# A nanobody against bacterial ribosomal protein uL22

The target is the large ribosomal subunit protein uL22 from Bacteria.

Target sequence: METVSKAIIKYVRISPRKARLVADMVRGMEVFTAVQILRNTNKKGARIVEKAILSAAANARNKESNLDVDNLIISKIFVDVGPTKVWKRFRAGTMGRVFRFRRHHAHLSVFLSKT

Starting nanobody, numbered sequentially along the chain: QVQLVESGGGLVQAGGSLRLSCAASGRTPIMIAMGWFRQAQGKEREFVATIEILEGKTYYTNSVKGRFTISRDDATNTVYLQMNSLKPEDTAIYYCAAIGPAPGPDPRNPNDFDYWGQGTQVTVSS

Predicted structure:
Amino acid sequence: METVSKAIIKYVRISPRKARLVADMVRGMEVFTAVQILRNTNKKGARIVEKAILSAAANARNKESNLDVDNLIISKIFVDVGPTKVWKRFRAGTMGRVFRFRRHHAHLSVFLSKT
Amino acid sequence: QVQLVESGGGLVQAGGSLRLSCAASGRTPIMIAMGWFRQAQGKEREFVATIEILEGKTYYTNSVKGRFTISRDDATNTVYLQMNSLKPEDTAIYYCAAIGPAPGPDPRNPNDFDYWGQGTQVTVSS
């Protein structure tokens, strides 16, 4: 398959595990089919994955203005773990104790290819 | 090969209401926004309302805010324009339009819309 375009969405506020569940749903599908499924999926990850696919489709159309992006294949889609932000909180009377709060960010990568 | 088809136009008295609908026929390409434009006789086509499909964000021209509501049915991919408190100056041909995947489109600019319907006449009498 010939790769036409990609999109990377960094620092998405979703756990990588939740994002991968949605990414796995659409791997290998035509863009048209994937977008239809995601639009009818009631999960936060569905909105995020759809946005990445549409961004890659826009990039493909920008490179080849007459390209029918609906028929492109999601040939590669994966989620990397982004940097974890750590917040420190001090309380009066707490002898040096630091409370840490972690937020997970994901980096979502989507590649579209011609068959 | 997509064709947007408007319906719901007609003649109504001032203060009345109409609901326009727009559906795509044929093999529907991916759209990221859908909206309505209108053209009165002797005037340029003007923006009325647009809805973004992904997040549902809406945009209205100032003259219709509070009177018109754009909405979309996800299941049927149909876009509606509820027009309340109609005025004679709302008389125009109303066009449905849609934006395909594109980097940074302007939801108010007709040049950024890839697909257009043939229009439906709305006439508001005094």
């Amino acid at each position: 398959m010939e790769t036409v375009s990609k999109a990377i969405i960094k620092y998405v506020r979703i756990s990588p595990r939740k994002a991968r569940l949605v990414a796995d749903m659409v791997r290998g599908m035509e863009v048209f089919t994937a977008v239809q499924i995601l639009r009818n999926t009631n999960k936060k990850g569905a909105r995020i994955v759809e946005k990445a696919i549409l961004s890659a489709a826009a990039n493909a159309r920008n490179k080849e203005s007459n390209l029918d992006v609906d028929n492109l294949i999601i040939s590669k889609i994966f989620v990397d773990v982004g940097p974890t932000k750590v917040w420190k909180r001090f309380r009066a009377g707490t002898m040096g104790r630091v409370f840490r709060f972690r937020r997970h960010h994901a980096h979502l990568s989507v590649f579209l290819s011609k068959t | 090969q997509v064709q947007l088809v408007e319906s719901g136009g007609g003649l109504v008295q001032a203060g009345g209401s109409l609901r326009l609908s727009c559906a795509a026929s044929g093999r529907t390409p991916i759209m990221i926004a859908m909206g309505w434009f209108r053209q009165a006789q002797g005037k340029e086509r003007e923006f009325v309302a647009t809805i973004e499909i992904l997040e549902g964000k809406t945009y209205y021209t100032n003259s219709v805010k509070g009177r018109f509501t754009i909405s979309r049915d996800d299941a049927t991919n149909t876009v509606y324009l509820q027009m309340n408190s109609l005025k004679p100056e709302d008389t125009a041909i109303y066009y449905c339009a849609a934006i395909g995947p594109a980097p940074g489109p302007d939801p108010r600019n007709p040049n950024d819309f890839d697909y257009w319907g043939q229009g439906t006449q709305v006439t508001v009498s005094s």

Every structure and every outcome below is computed, with binding judged by a model's interface score and nothing measured in the laboratory.

## CDR2 and neighbouring CDR1

The first mutant carries two changes, L54S in CDR2 and F113Y in CDR3. In the starting design, L54 lies against the target's R47, E50 and K51, while F113 has no lasting contact with the target. The double mutant is a better predicted binder and becomes the best design so far. S54 now hydrogen-bonds to the target's E50, and Y113 still makes no lasting contact. A small polar side chain probably suits this charged patch better than a greasy one, though the two changes were not tested apart.

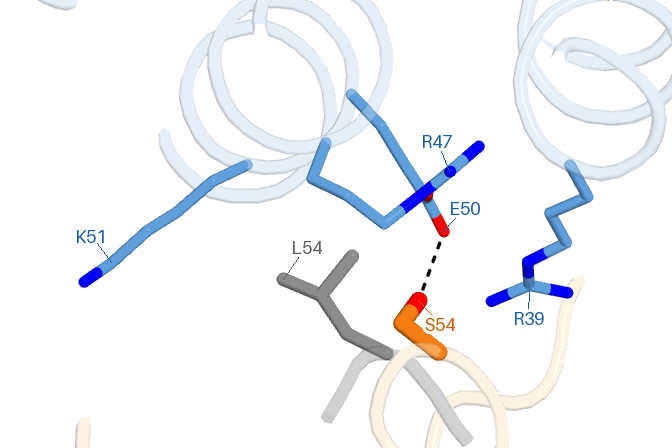
L54S in close-up, with the old side chain in gray, the new one in orange and the target's R39, R47, E50 and K51 in blue. Only one of the repeated predictions is pictured each time, with dashes for its possible hydrogen bonds; only those that persist from model to model count as bonds in the text.

The second mutant combines P29Q and I32W, both in CDR1. P29 only grazes the target's D70, whereas I32 sits against the target's L54. By the score, this mutant is far inferior, and the best design so far stays in place. The model offers no reliable placement for either new side chain, so there are no new contacts to interpret. The bulk of tryptophan may be too much beside L54, but the polar glutamine could equally share the blame.

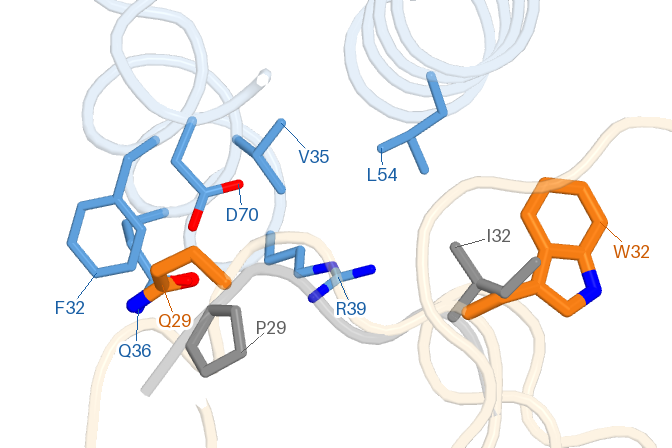
P29Q and I32W laid onto the earlier design's pose, with the target's F32, V35, Q36, R39, L54 and D70.

I53D changes a CDR2 residue whose nonpolar side chain rests on the target's R39. Computed binding goes down sharply, and the change is dropped. D53 has no dependable position in the model. An acid might be expected to attract an arginine, so the result suggests that the nonpolar contact matters more here than opposite charge.

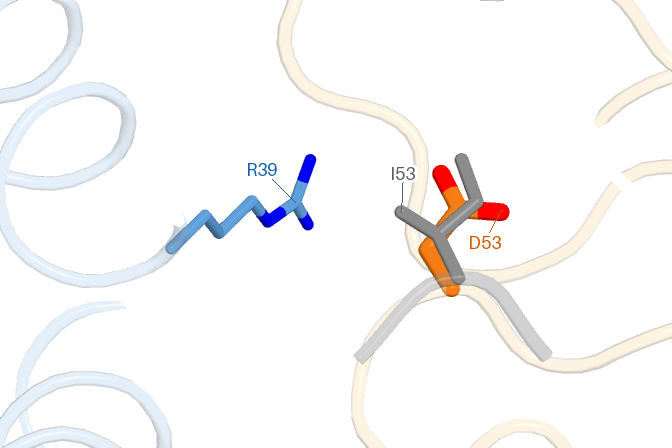
I53D in close-up, with the target's R39.

S54N returns to the position that hydrogen-bonds to the target's E50. It exchanges one small polar residue for a slightly larger one. The mutant is predicted to bind worse, so S54 is kept. N54 preserves the hydrogen bond to E50. Elsewhere, the binder's E55 gains a salt bridge with the target's K51, and the binder's P101 reaches the target's A58. These contacts do not explain the drop.

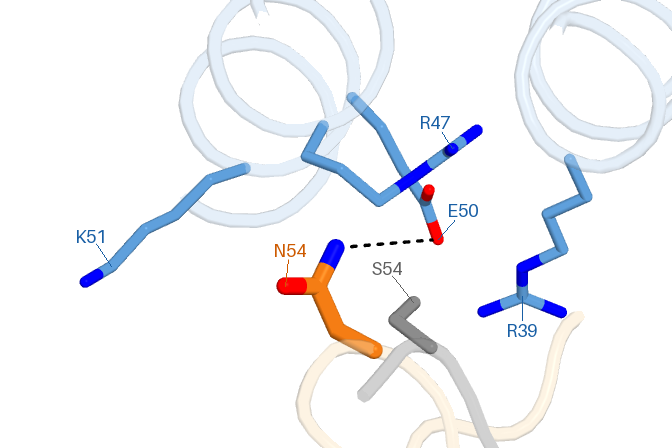
S54N in close-up, with the target's R39, R47, E50 and K51.

I53V is a gentler change at the residue resting on the target's R39, removing a single carbon and keeping the side chain nonpolar. This mutant is a poorer predicted binder, and I53 remains. V53 still lies against R39, so the contact survives in kind. The shorter side chain perhaps covers the arginine less fully.

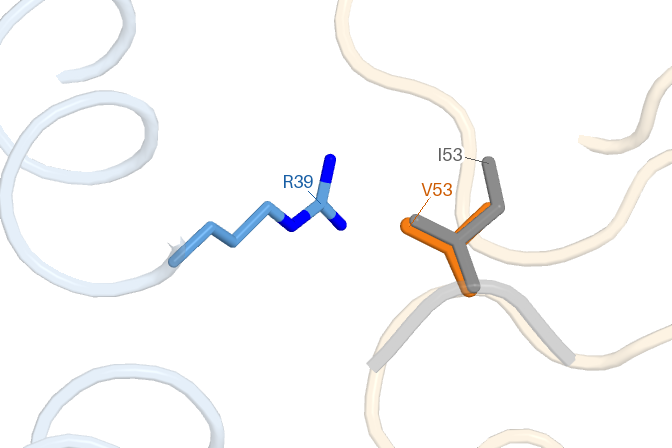
I53V in close-up, with the target's R39.

## The CDR3 loop

P101E and A102Y come together in CDR3. P101 sits against the target's A57, and its backbone hydrogen-bonds to the target's R61; A102 just brushes the target's A58. The double mutant is predicted to bind far more weakly and is not carried forward. Neither new side chain can be placed with confidence. Two larger side chains, one of them charged, may fit poorly beside small alanines, but the pair cannot be split into separate effects.

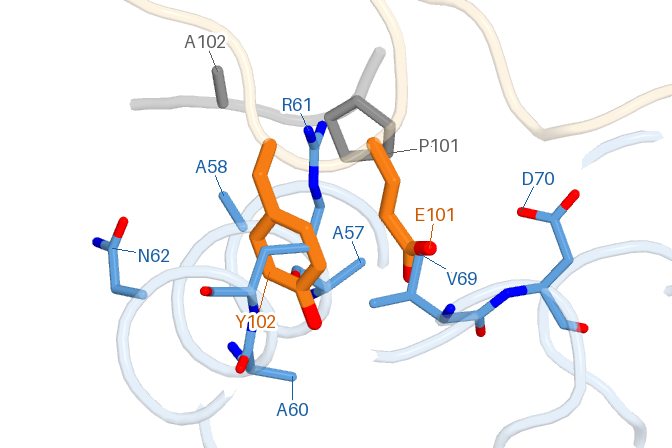
P101E and A102Y laid onto the earlier design's pose, with the target's A57, A58, A60, R61, N62, V69 and D70.

G100R puts a long, positively charged side chain where glycine has none. G100 makes only slight contact with the target's R61. Computed binding goes up by a large margin, and this mutant becomes the best design so far. R100 forms a salt bridge with the target's D70, and the binder's P101 and P103 now both rest on the target's A58. The new pairing of opposite charges is the likeliest reason.

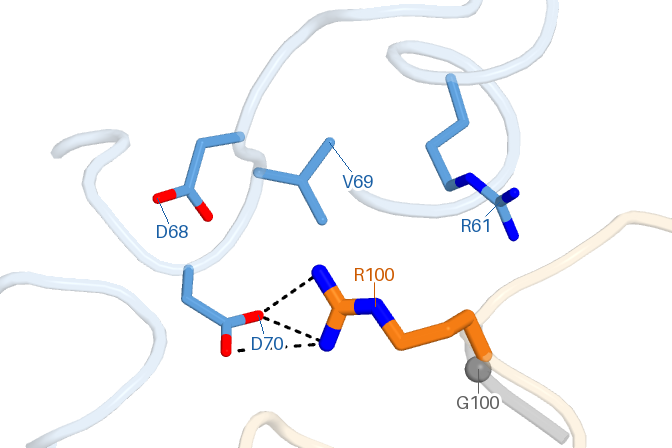
G100R in close-up, with the target's R61, D68, V69 and D70.

## CDR1 and CDR3 around D70 and R61

I30M alters the CDR1 residue whose side chain lies among the target's V31, F32, V35 and D70, and whose backbone hydrogen-bonds to D70. The mutant is inferior by the score, so I30 stays. M30 keeps the backbone hydrogen bond and the contacts with V31 and V35, but trades F32 and D70 for the target's L54. Methionine is also nonpolar, so the shape of the side chain seems to matter as well as its greasiness.

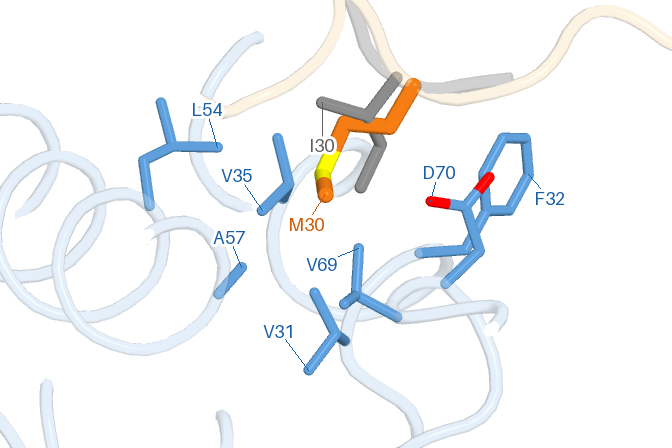
I30M in close-up, with the target's V31, F32, V35, L54, A57, V69 and D70.

P101V swaps one compact nonpolar residue for another in CDR3. P101 rests on the target's A57 and A58, with its backbone hydrogen-bonded to the target's R61. Despite the mild chemistry, this is a much poorer predicted binder, and P101 is retained. V101 repeats all of those contacts, yet the salt bridge between the binder's R100 and the target's D70 disappears. That loss, rather than anything at position 101 itself, may account for the fall.

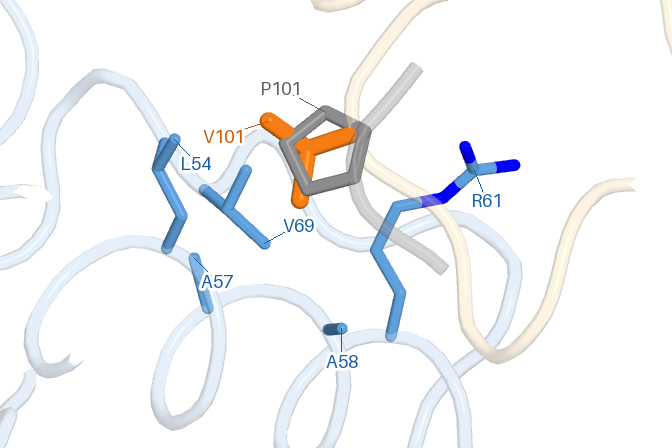
P101V in close-up, with the target's L54, A57, A58, R61 and V69.

A102L enlarges a CDR3 side chain that touches the target's A58 and R61 only lightly. Predicted binding is essentially unchanged, and the best design so far keeps A102. L102 touches the same two residues just as lightly, which fits the flat result: the extra nonpolar bulk finds nothing new to hold.

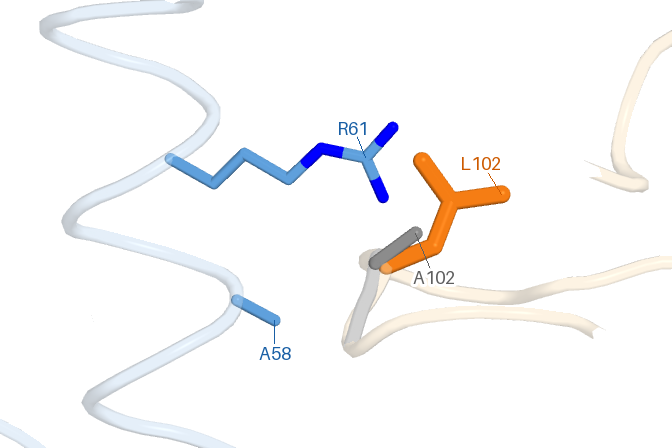
A102L in close-up, with the target's A58 and R61.

D114Y removes an acid that forms a salt bridge with the target's R61. The mutant is predicted to bind far worse, and D114 is kept. Y114 makes no lasting contact with the target. The binder's R27 gains a hydrogen bond to the target's N71 and R100 now leans on R61, but R100 loses its salt bridge with D70, P101 loses A57 and P103 loses A58. An uncharged tyrosine cannot replace the acid's salt bridge, and the disruption spreads beyond this one residue.

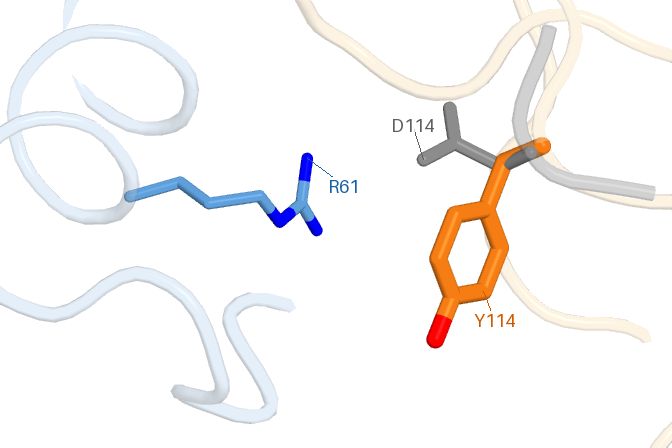
D114Y in close-up, with the target's R61.

I32V and P101N are tried together. I32 sits against the target's L54; P101 covers A57 and A58 and hydrogen-bonds to R61 through its backbone. By the score, the double mutant is far inferior, and neither change is kept. V32 makes only slight contact with R39 and L54. N101 rests on L54 and its side chain hydrogen-bonds to that residue's backbone, while its own backbone bond to R61 persists. The binder's I30 also reaches L54, but the salt bridges from R100 to D70 and from D114 to R61 are both gone. Losing two charge pairs plausibly outweighs the gains, whichever change is responsible.

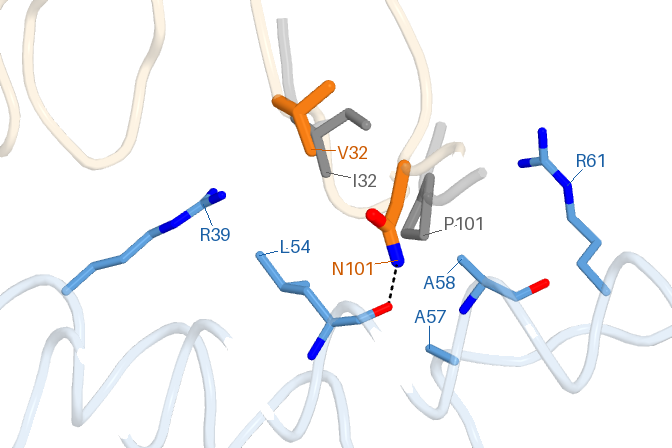
P101N and I32V in close-up, with the target's R39, L54, A57, A58 and R61.

P29I and I30L change neighbouring CDR1 residues. P29 lightly touches the target's D70, and I30 nestles against V31, F32, V35 and D70 with a backbone hydrogen bond to D70. Computed binding falls a long way, so both original residues stay. I29 makes slight contact with F32 and D70. L30 holds V35, adds L54 and keeps the backbone bond, but gives up V31, F32 and the side-chain contact with D70. The smaller set of contacts at position 30 may contribute, though P29I could matter too.

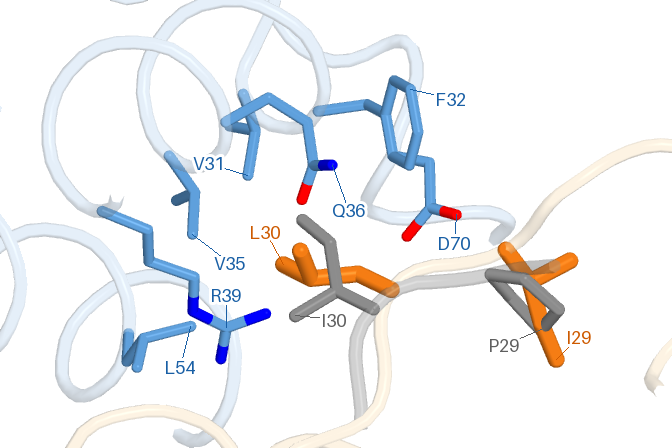
I30L and P29I in close-up, with the target's V31, F32, V35, Q36, R39, L54 and D70.

P29F and R100I pair a CDR1 change with one in CDR3. P29 has its slight contact with the target's D70, and R100 has its salt bridge with the same residue. This mutant is a far poorer predicted binder and is set aside. The model cannot settle on a position for either F29 or I100. Isoleucine has no charge to offer D70, a likely part of the problem, but the effect of F29 remains unknown.

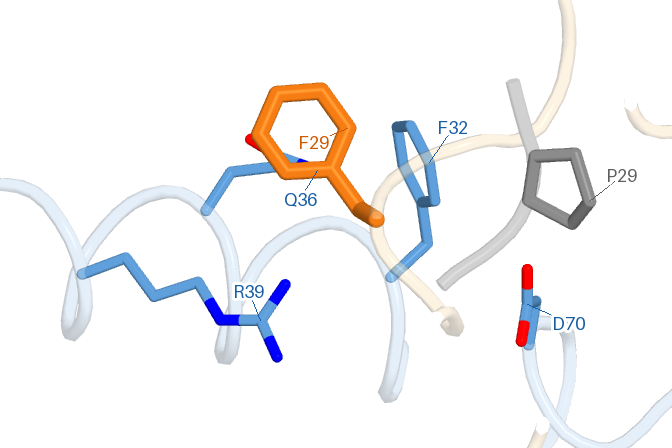
P29F laid onto the earlier design's pose, with the target's F32, Q36, R39 and D70.

## Residues facing D70 and E50

I30T and S54N join a CDR1 change to a CDR2 change. I30 offers its nonpolar side chain to V31, F32, V35 and D70 and its backbone to D70; S54 hydrogen-bonds to E50. The mutant is predicted to bind more weakly, and the best design so far stands. T30 adds a side-chain hydrogen bond to D70 and keeps the backbone one, but of the nonpolar neighbours only V35 remains. N54 bonds to E50 and to the backbone of R47, and also lies against E50. The added polar contacts apparently do not repay the lost nonpolar ones, though the two changes cannot be separated here.

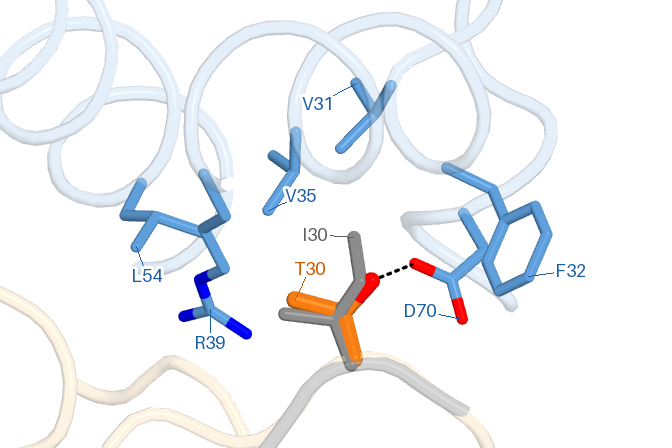
I30T in close-up, with the target's V31, F32, V35, R39, L54 and D70.

T28I and M31F are both in CDR1. T28 skims the target's F32, and M31 contributes a backbone hydrogen bond to the target's R39. Together they give a superior design by the score, which becomes the best design so far. I28 still only skims F32, and F31 makes the same backbone bond. The contacts therefore do not explain the gain, nor show which change brings it.

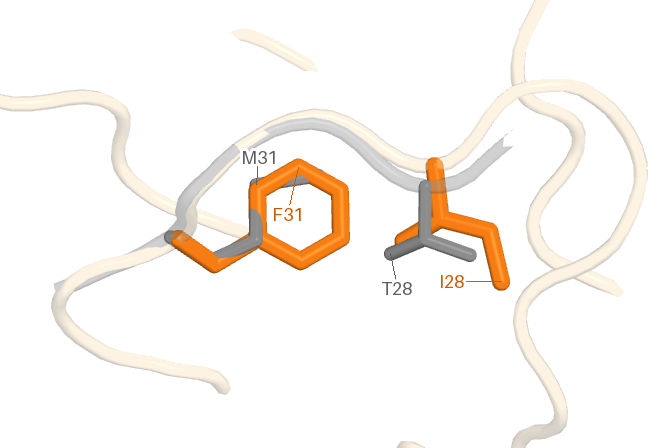
M31F and T28I in close-up, where no target residue is close enough to be drawn.

R100G strips the CDR3 side chain that leans on the target's R61 and forms the salt bridge with D70. The mutant is predicted to bind much more weakly, and R100 is kept. G100 makes only slight contact with R61, and the binder's P101 no longer rests on A58. Without a side chain, position 100 cannot pair with D70, which probably explains most of the loss.

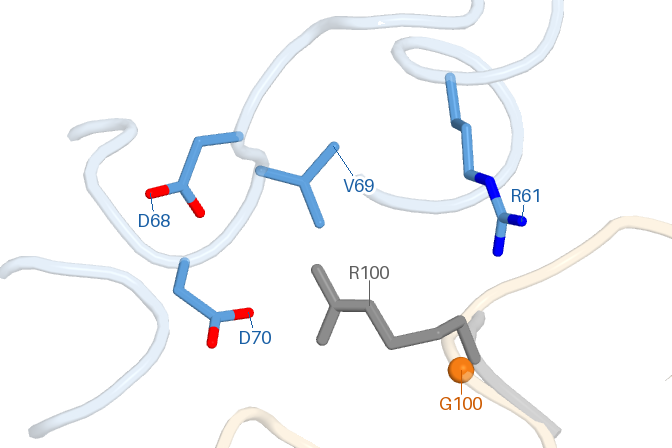
R100G in close-up, with the target's R61, D68, V69 and D70.

The overall best is the design carrying L54S, F113Y, G100R, T28I and M31F, a far better predicted binder than the starting nanobody.

Final sequence: QVQLVESGGGLVQAGGSLRLSCAASGRIPIFIAMGWFRQAQGKEREFVATIEISEGKTYYTNSVKGRFTISRDDATNTVYLQMNSLKPEDTAIYYCAAIRPAPGPDPRNPNDYDYWGQGTQVTVSS

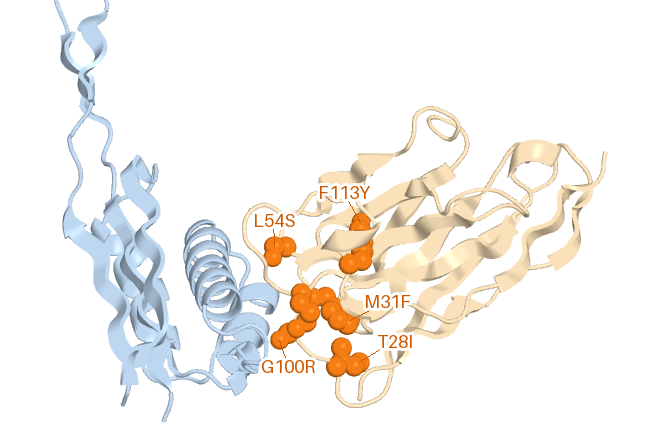
The whole final complex, with the target in pale blue, the binder in pale orange and the side chains that differ from the start as orange spheres.

## What this target wants from a binder

The predictions favor charge pairs at two CDR3 positions. Position 100 wants a long positive side chain for the target's D70: arginine beats glycine whether it is added or removed. Position 114 wants an acid for the target's R61, and tyrosine is a poor substitute.

Between these charges, the predictions favor nonpolar side chains of the right shape. Isoleucine is the best residue tried at 30, against V31, F32 and V35, and at 53, against R39. Even valine costs something at 53, and aspartate costs far more. Isoleucine at 32, against L54, also looks worth keeping, but its replacements were tested only alongside other changes. The same caution covers P29, whose replacements all came in pairs.

P101 appears to support the CDR3 arrangement: valine alone is much worse even though it repeats the local contacts. Position 102 tolerates leucine without benefit. At 54, near E50, serine is preferred to asparagine, while its advantage over leucine is tied to F113Y. Isoleucine at 28 and phenylalanine at 31 help as a pair, for reasons the contacts leave open.

What to avoid, on these predictions, is giving up the charge partners of D70 and R61, placing an acid against R39, or trading a well-fitted nonpolar contact for an extra hydrogen bond.